Scientist: An arginine sits in a loop just ahead of the helices of our target, the exodeoxyribonuclease 7 small subunit from Corynebacterium nuruki.

The target's sequence is MTEPTQQQTFRPLDDLSYEQARDELVEVVKILELGQMSLDESLRYWERGEELAAYCGRYLDGASKKVEEALARRDGEGQGREQGPEQGQA

The starting nanobody, numbered sequentially rather than by an antibody scheme, is QVQLQESGGGLVQAGGSLRLSCAASERTSNLIAMGWFRQAPGREREFLAQIRLLTDSTYYAESVKDRTTISRDNAKNTVYLEMNNLNADDTGIYFCAASPIIPYDNAEEYDYWGQGTQVTVSS

Computed backbone of the complex, before any changes:
Amino acid sequence: MTEPTQQQTFRPLDDLSYEQARDELVEVVKILELGQMSLDESLRYWERGEELAAYCGRYLDGASKKVEEALARRDGEGQGREQGPEQGQA
Amino acid sequence: QVQLQESGGGLVQAGGSLRLSCAASERTSNLIAMGWFRQAPGREREFLAQIRLLTDSTYYAESVKDRTTISRDNAKNTVYLEMNNLNADDTGIYFCAASPIIPYDNAEEYDYWGQGTQVTVSS
């Protein structure tokens, strides 16, 4: 039975950067490995871990697609011109 | 029960530095993070810095990140705050805070608090 006055303490995923979410996922795993919490607390951390993993996965899928698109554009340029040390960024 | 004790406060000259420490009690095995807040008179409590005790990741408020360092002594559950180039706006009560959960910059995310140490910056 859950006390209705106890409320969620986790930061909403929309307020996290990818790096924050990745770091929190690592922390959640370490907390669960310690095993020094009640079943109810463990379930809350399990749920949080699942949410973080899904968030990180969606982020990485989006990044992977951007890389694939960039590589396709470079193939369209023809001869395997390498990305050298580039002076102008933008 | 976790008990936090700040030390190192006092009078500091403008342009100088503060170095604060926060010792956590011997029964700190379940802490996940420790951090620092401050409160000037008539203002809300302001997040400064936090360190994650399992990963050593550090987080800083944007307003102070260029002159602030949080660090810890692995063996002693002691966390340190160093802030340089102080000015009058840095005057206030500095609080150590700790959490057995994963916190960020909201004071409500921290369960344990020290009594605070006064830092006064003079011209």

Colleague: That arginine is R11. Every structure and binding outcome here is computed, not measured.

Scientist: Does the binder's CDR2 change T55A leave the target bound more firmly?

Colleague: No, just as firmly, by prediction. T55 hydrogen-bonds to the target's E27, while alanine only grazes V26 and E27, so that bond seems dispensable. We keep the starting sequence as the working design.

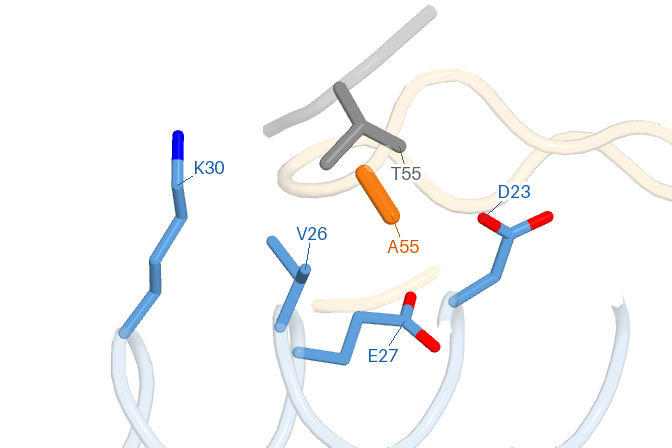
T55A near the target's D23, V26, E27 and K30, with the old side chain gray, the new one orange and target residues blue. In every panel, a dashed line is a polar contact in that particular model; only those that persist from model to model count as bonds in the text.

Scientist: How does L54R, next door, look for binding?

Colleague: Poor; predicted binding deteriorates. L54 rests against the target's K30, and the variant cannot be placed reliably. Arginine beside lysine may bring repulsion.

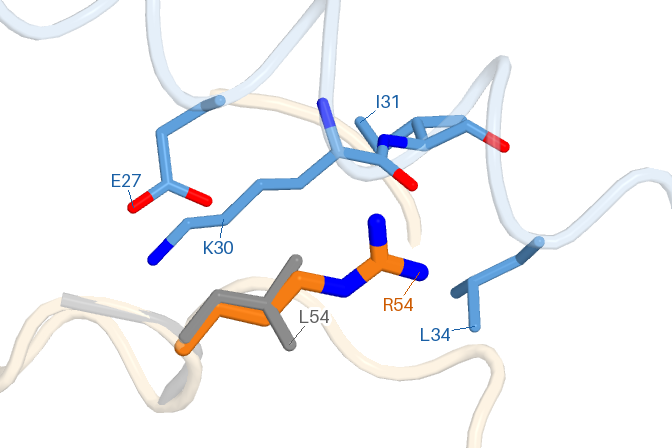
L54R laid onto the earlier pose, near the target's K30, I31 and L34.

Scientist: Classify D105N, in CDR3, by its effect on affinity.

Colleague: Affinity-reducing, as modelled. D105 forms a salt bridge with the target's R11, which neutral asparagine cannot do. No dependable pose emerges.

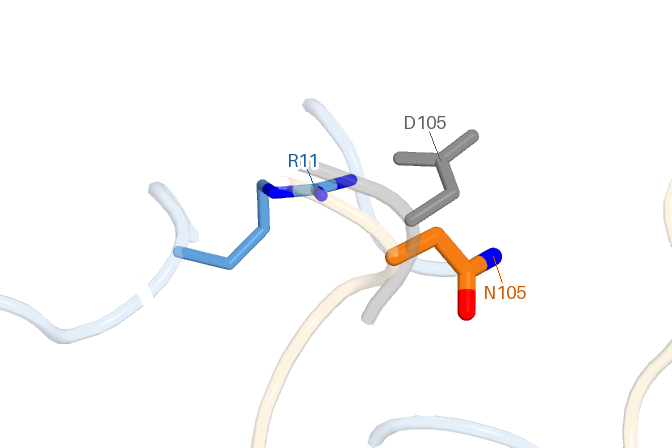
D105N laid onto the earlier pose, beside the target's R11.

Scientist: Does L54V disrupt association?

Colleague: No, predicted association is promoted. Leucine lies against the target's K30, whereas valine also meets I31 and L34. The shorter branched side chain may settle closer to this hydrophobic patch. L54V joins the working design.

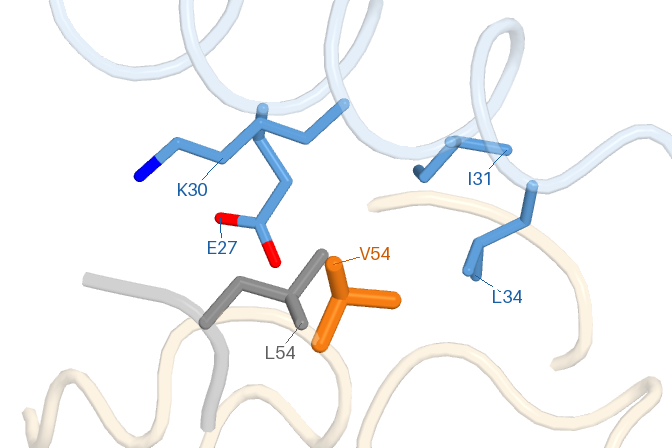
L54V beside the target's E27, K30, I31 and L34.

Scientist: Does Y104D, in CDR3, hold the target more firmly than the working design?

Colleague: No, less firmly, the prediction says. Y104 lies against the target's R11, L16, Q20 and E24, and hydrogen-bonds to E24. Aspartate meets only Q7, in a different pose. It probably lacks the bulk for this site, and its charge may repel E24.

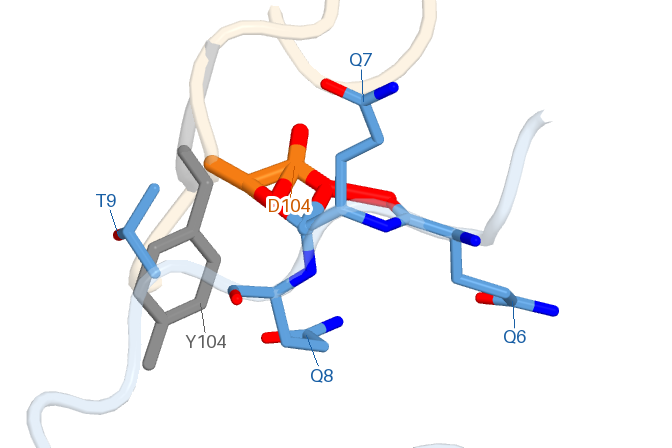
Y104D near the target's Q6, Q7, Q8 and T9, with the old binder laid onto the new pose.

Scientist: How does D105N look with V54 in place?

Colleague: Poor; computed binding deteriorates again. This time asparagine hydrogen-bonds to the target's R11, but that apparently cannot replace the salt bridge.

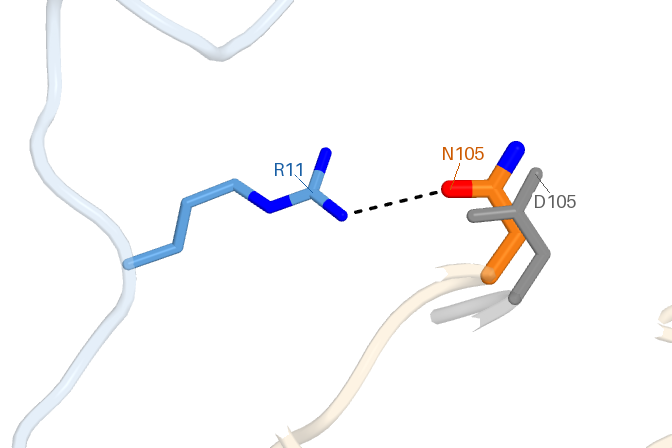
D105N beside the target's R11.

Scientist: How would you classify P103V+D111N, both in CDR3?

Colleague: Affinity-enhancing, by prediction. Neither proline nor valine at 103 holds a steady contact, and either residue at 111 just brushes the target's Q8. The binder's T55 even loses its hydrogen bond to E27. The contacts don't explain the gain or show which change matters. Both are carried forward.

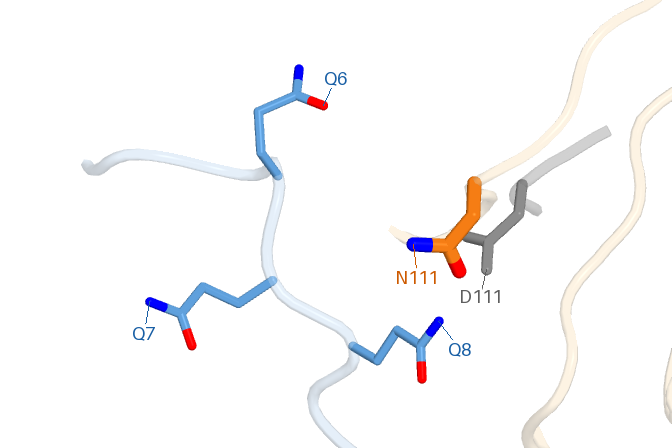
D111N near the target's Q6, Q7 and Q8.

Scientist: Does T55A+P100K disrupt association?

Colleague: No, modelled association is promoted. Alanine rests against the target's E27, as threonine did. In CDR3, lysine keeps the proline's backbone hydrogen bond to the target's Y45 but gives up Q8, while the binder's V54 gains contact with K30. T55A alone was neutral on an earlier design, which hints at P100K without isolating it. Both stay.

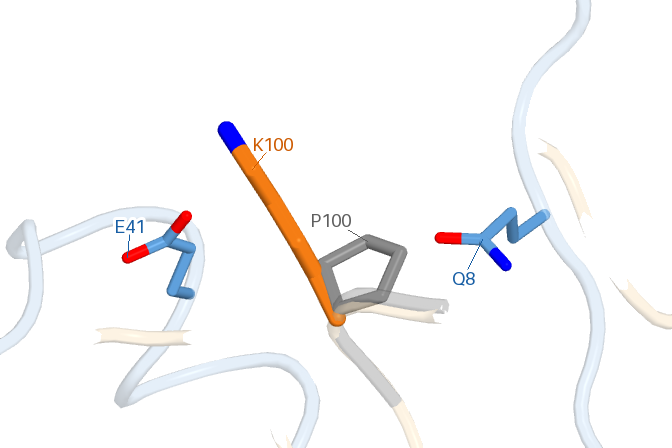
P100K near the target's Q8 and E41.

Scientist: Is the target bound more firmly with I32P+Y104P?

Colleague: No, far less firmly, as predicted, and no credible pose remains. Previously, CDR1's I32 leaned on the target's I31, and Y104 covered R11, L16 and Q20 while bonding to E24. Prolines could distort either loop, and the aromatic ring is gone, so the blame cannot be divided.

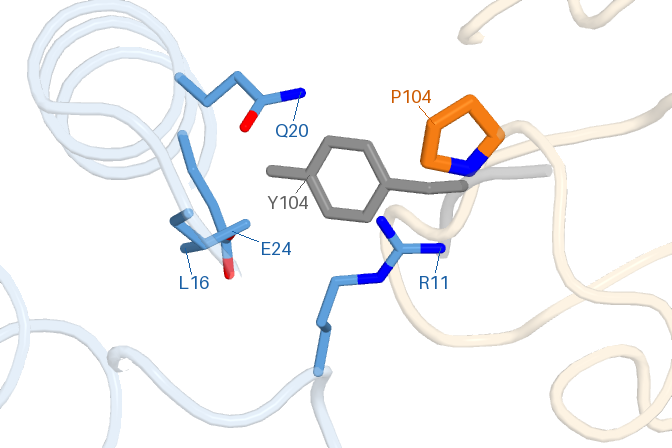
Y104P laid onto the earlier pose, near the target's R11, L16, Q20 and E24.

Scientist: How does the CDR3 pair I101H+N111I look?

Colleague: Poor; expected binding deteriorates. I101 lies along the target's Q8, T9 and F10, but histidine retains only Q8. Position 111 trades its contact with Q8 for a faint touch on Q6. The binder's I102 picks up Y45, yet the looser hold on the target's loop may outweigh that. Either change could be responsible.

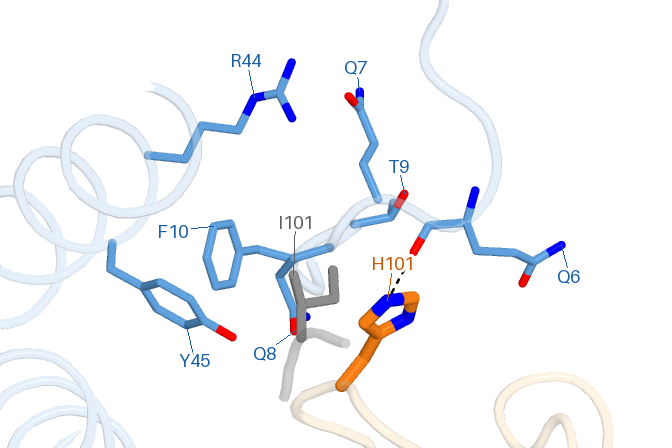
I101H near the target's Q8, T9, F10 and Y45.

Scientist: Where would you class Y104R?

Colleague: Strongly affinity-reducing, by prediction. Arginine keeps contact with the target's R11, a like charge, but loses L16, Q20 and the hydrogen bond to E24. The pose shifts, pulling the binder's V54 off I31 and L34, and A55 off E27. Since either charge fares badly here, the site seems to suit tyrosine's neutral ring and hydroxyl.

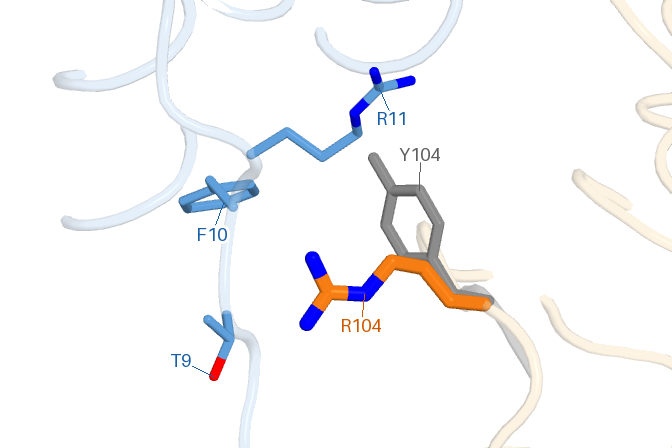
Y104R near the target's T9, F10 and R11, with the old binder laid onto the new pose.

Scientist: Does K100Y disrupt association?

Colleague: No, computed association is promoted. The backbone hydrogen bond to the target's Y45 disappears, and tyrosine merely skims I31, but the pose shifts. The binder's N30 now meets L34, I32 meets E27, and V54 moves from I31 and L34 to V26, while R52 loses its packing against E27. The gain plausibly comes from this reseating rather than from the ring's own contact. Y100 enters the working design.

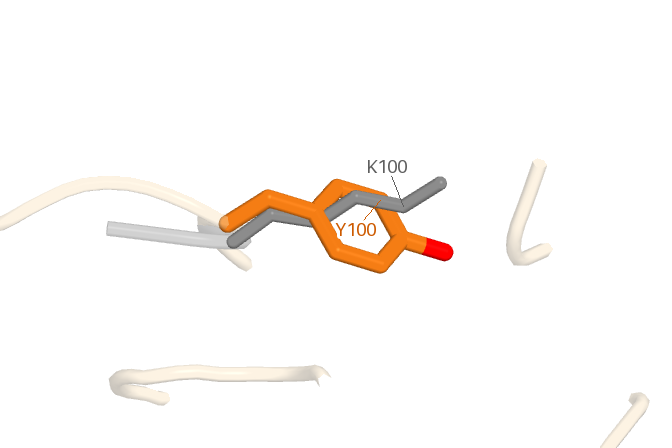
K100Y with the old binder laid onto the new pose, and no target residue close enough to draw.

Scientist: Does A55T+E109Q give a firmer hold?

Colleague: No, a weaker one is predicted. Threonine adds the target's V26 to alanine's contact with D23. In CDR3, glutamine gives up E109's salt bridge with R11 and only brushes Q6, Q7 and T9. The binder's V54 also loses V26, I102 loses packing with Q8, and Y104 with E24. The missing charge is the likelier cause, though this trial doesn't isolate it.

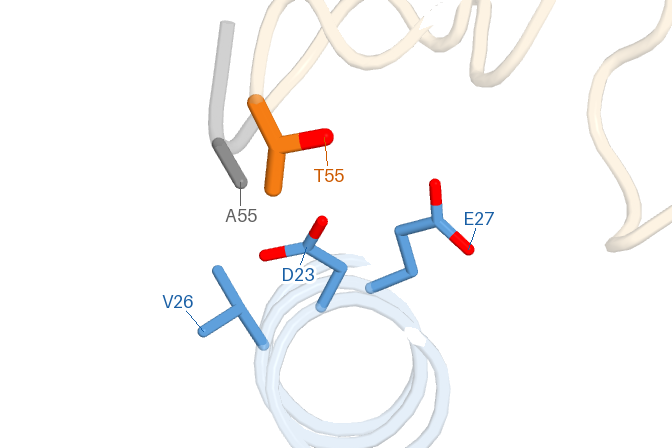
A55T beside the target's D23, V26 and E27.

Scientist: How does I102H+Y112H, in CDR3, look for binding?

Colleague: Very poor; modelled binding deteriorates sharply. I102 nestles among the target's Q8, E24, E27, V28 and I31, with a backbone hydrogen bond to Q8. Histidine keeps only E24, to which it hydrogen-bonds. Position 112 grazes Q6 either way. The binder's Y104 gains L16, but N30 loses L34, and V54 loses V26 and E27. A polar ring probably fits I102's partly hydrophobic site badly, although Y112H may contribute.

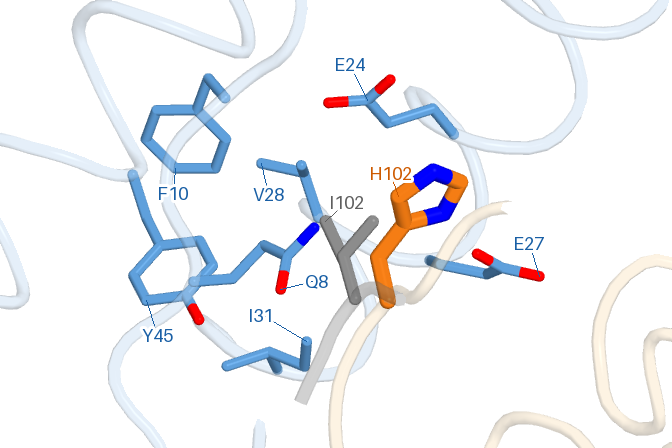
I102H among the target's Q8, E24, E27, V28 and I31.

Scientist: Classify S57D, in CDR2.

Colleague: Affinity-reducing, as computed. S57 hydrogen-bonds to the target's D23, whereas aspartate finds no lasting partner, presumably because the acids repel. The pose shifts, and the contacts of the binder's N30, I32, R52 and V54 revert to their pattern before K100Y.

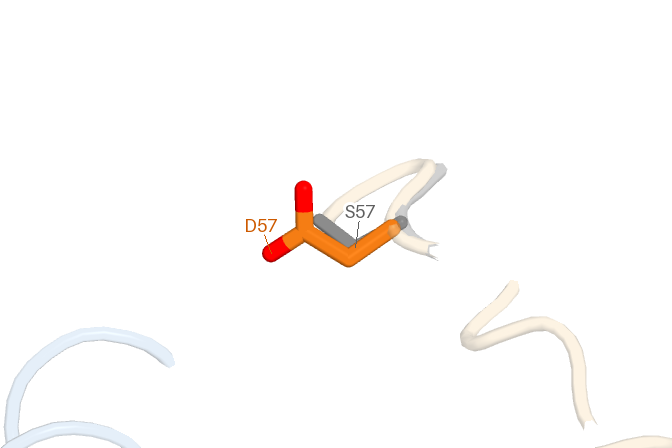
S57D with the old binder laid onto the new pose, and no target residue close enough to draw.

Scientist: Does R52N, also in CDR2, disrupt association?

Colleague: Yes, predicted association is severely disrupted. R52 forms a salt bridge with the target's E27, and the variant has no reliable pose. Asparagine probably lacks both the reach and the charge for this acidic helix.

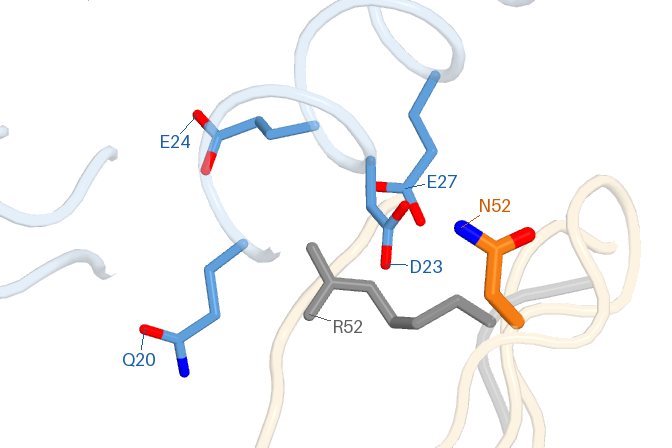
R52N laid onto the earlier pose, near the target's D23, E24 and E27.

Scientist: Does D105R leave the target bound more firmly?

Colleague: No, far less firmly, by prediction. The salt bridge with the target's R11 vanishes, and arginine only grazes Q20. The binder's N30 loses L34, and both A55 and S57 lose D23. Removing the charge hurt and reversing it hurts badly, which suggests R11 needs an acid here.

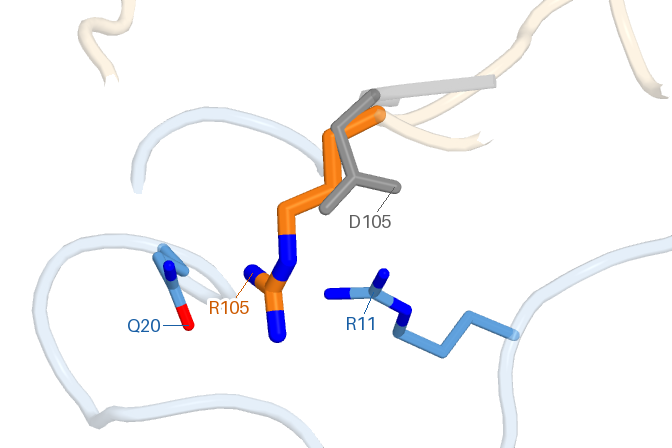
D105R near the target's R11 and Q20.

Scientist: Which design comes out best overall?

Colleague: The one carrying L54V+T55A+P100Y+P103V+D111N. Its predicted binding is far better than the start's, and its interface is modelled with confidence.

Its sequence is QVQLQESGGGLVQAGGSLRLSCAASERTSNLIAMGWFRQAPGREREFLAQIRLVADSTYYAESVKDRTTISRDNAKNTVYLEMNNLNADDTGIYFCAASYIIVYDNAEEYNYWGQGTQVTVSS

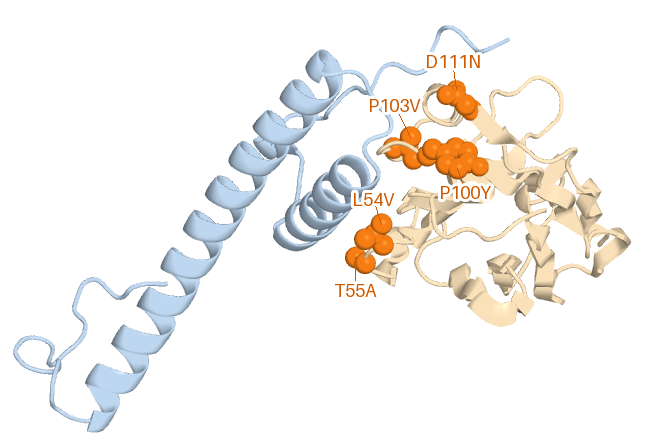
The final complex, with the target pale blue, the binder pale orange and side chains that differ from the start as orange spheres.

Scientist: So what does this target want from a binder?

Colleague: The predictions favor acids facing the target's R11, clearly at binder position 105 and probably at 109. They favor tyrosine at 104, spanning R11 and E24, and probably isoleucine at 102 against V28 and I31, and at 101 along the loop around Q8.

On the target's acidic helix, they favor arginine at 52 for E27 and neutral hydrogen-bond donors for D23, as the binder's S57 and Y59 provide. Compact, hydrophobic valine suits 54, either alanine or threonine can serve at 55, and tyrosine at 100 seems to help indirectly.

They disfavor neutralizing or reversing the charge at 105, removing it at 52, and placing an acid at 57, arginine at 54 or either charge at 104. The variants with histidine at 101 or 102, or prolines at 32 and 104, also bind worse in prediction, though each involves paired changes.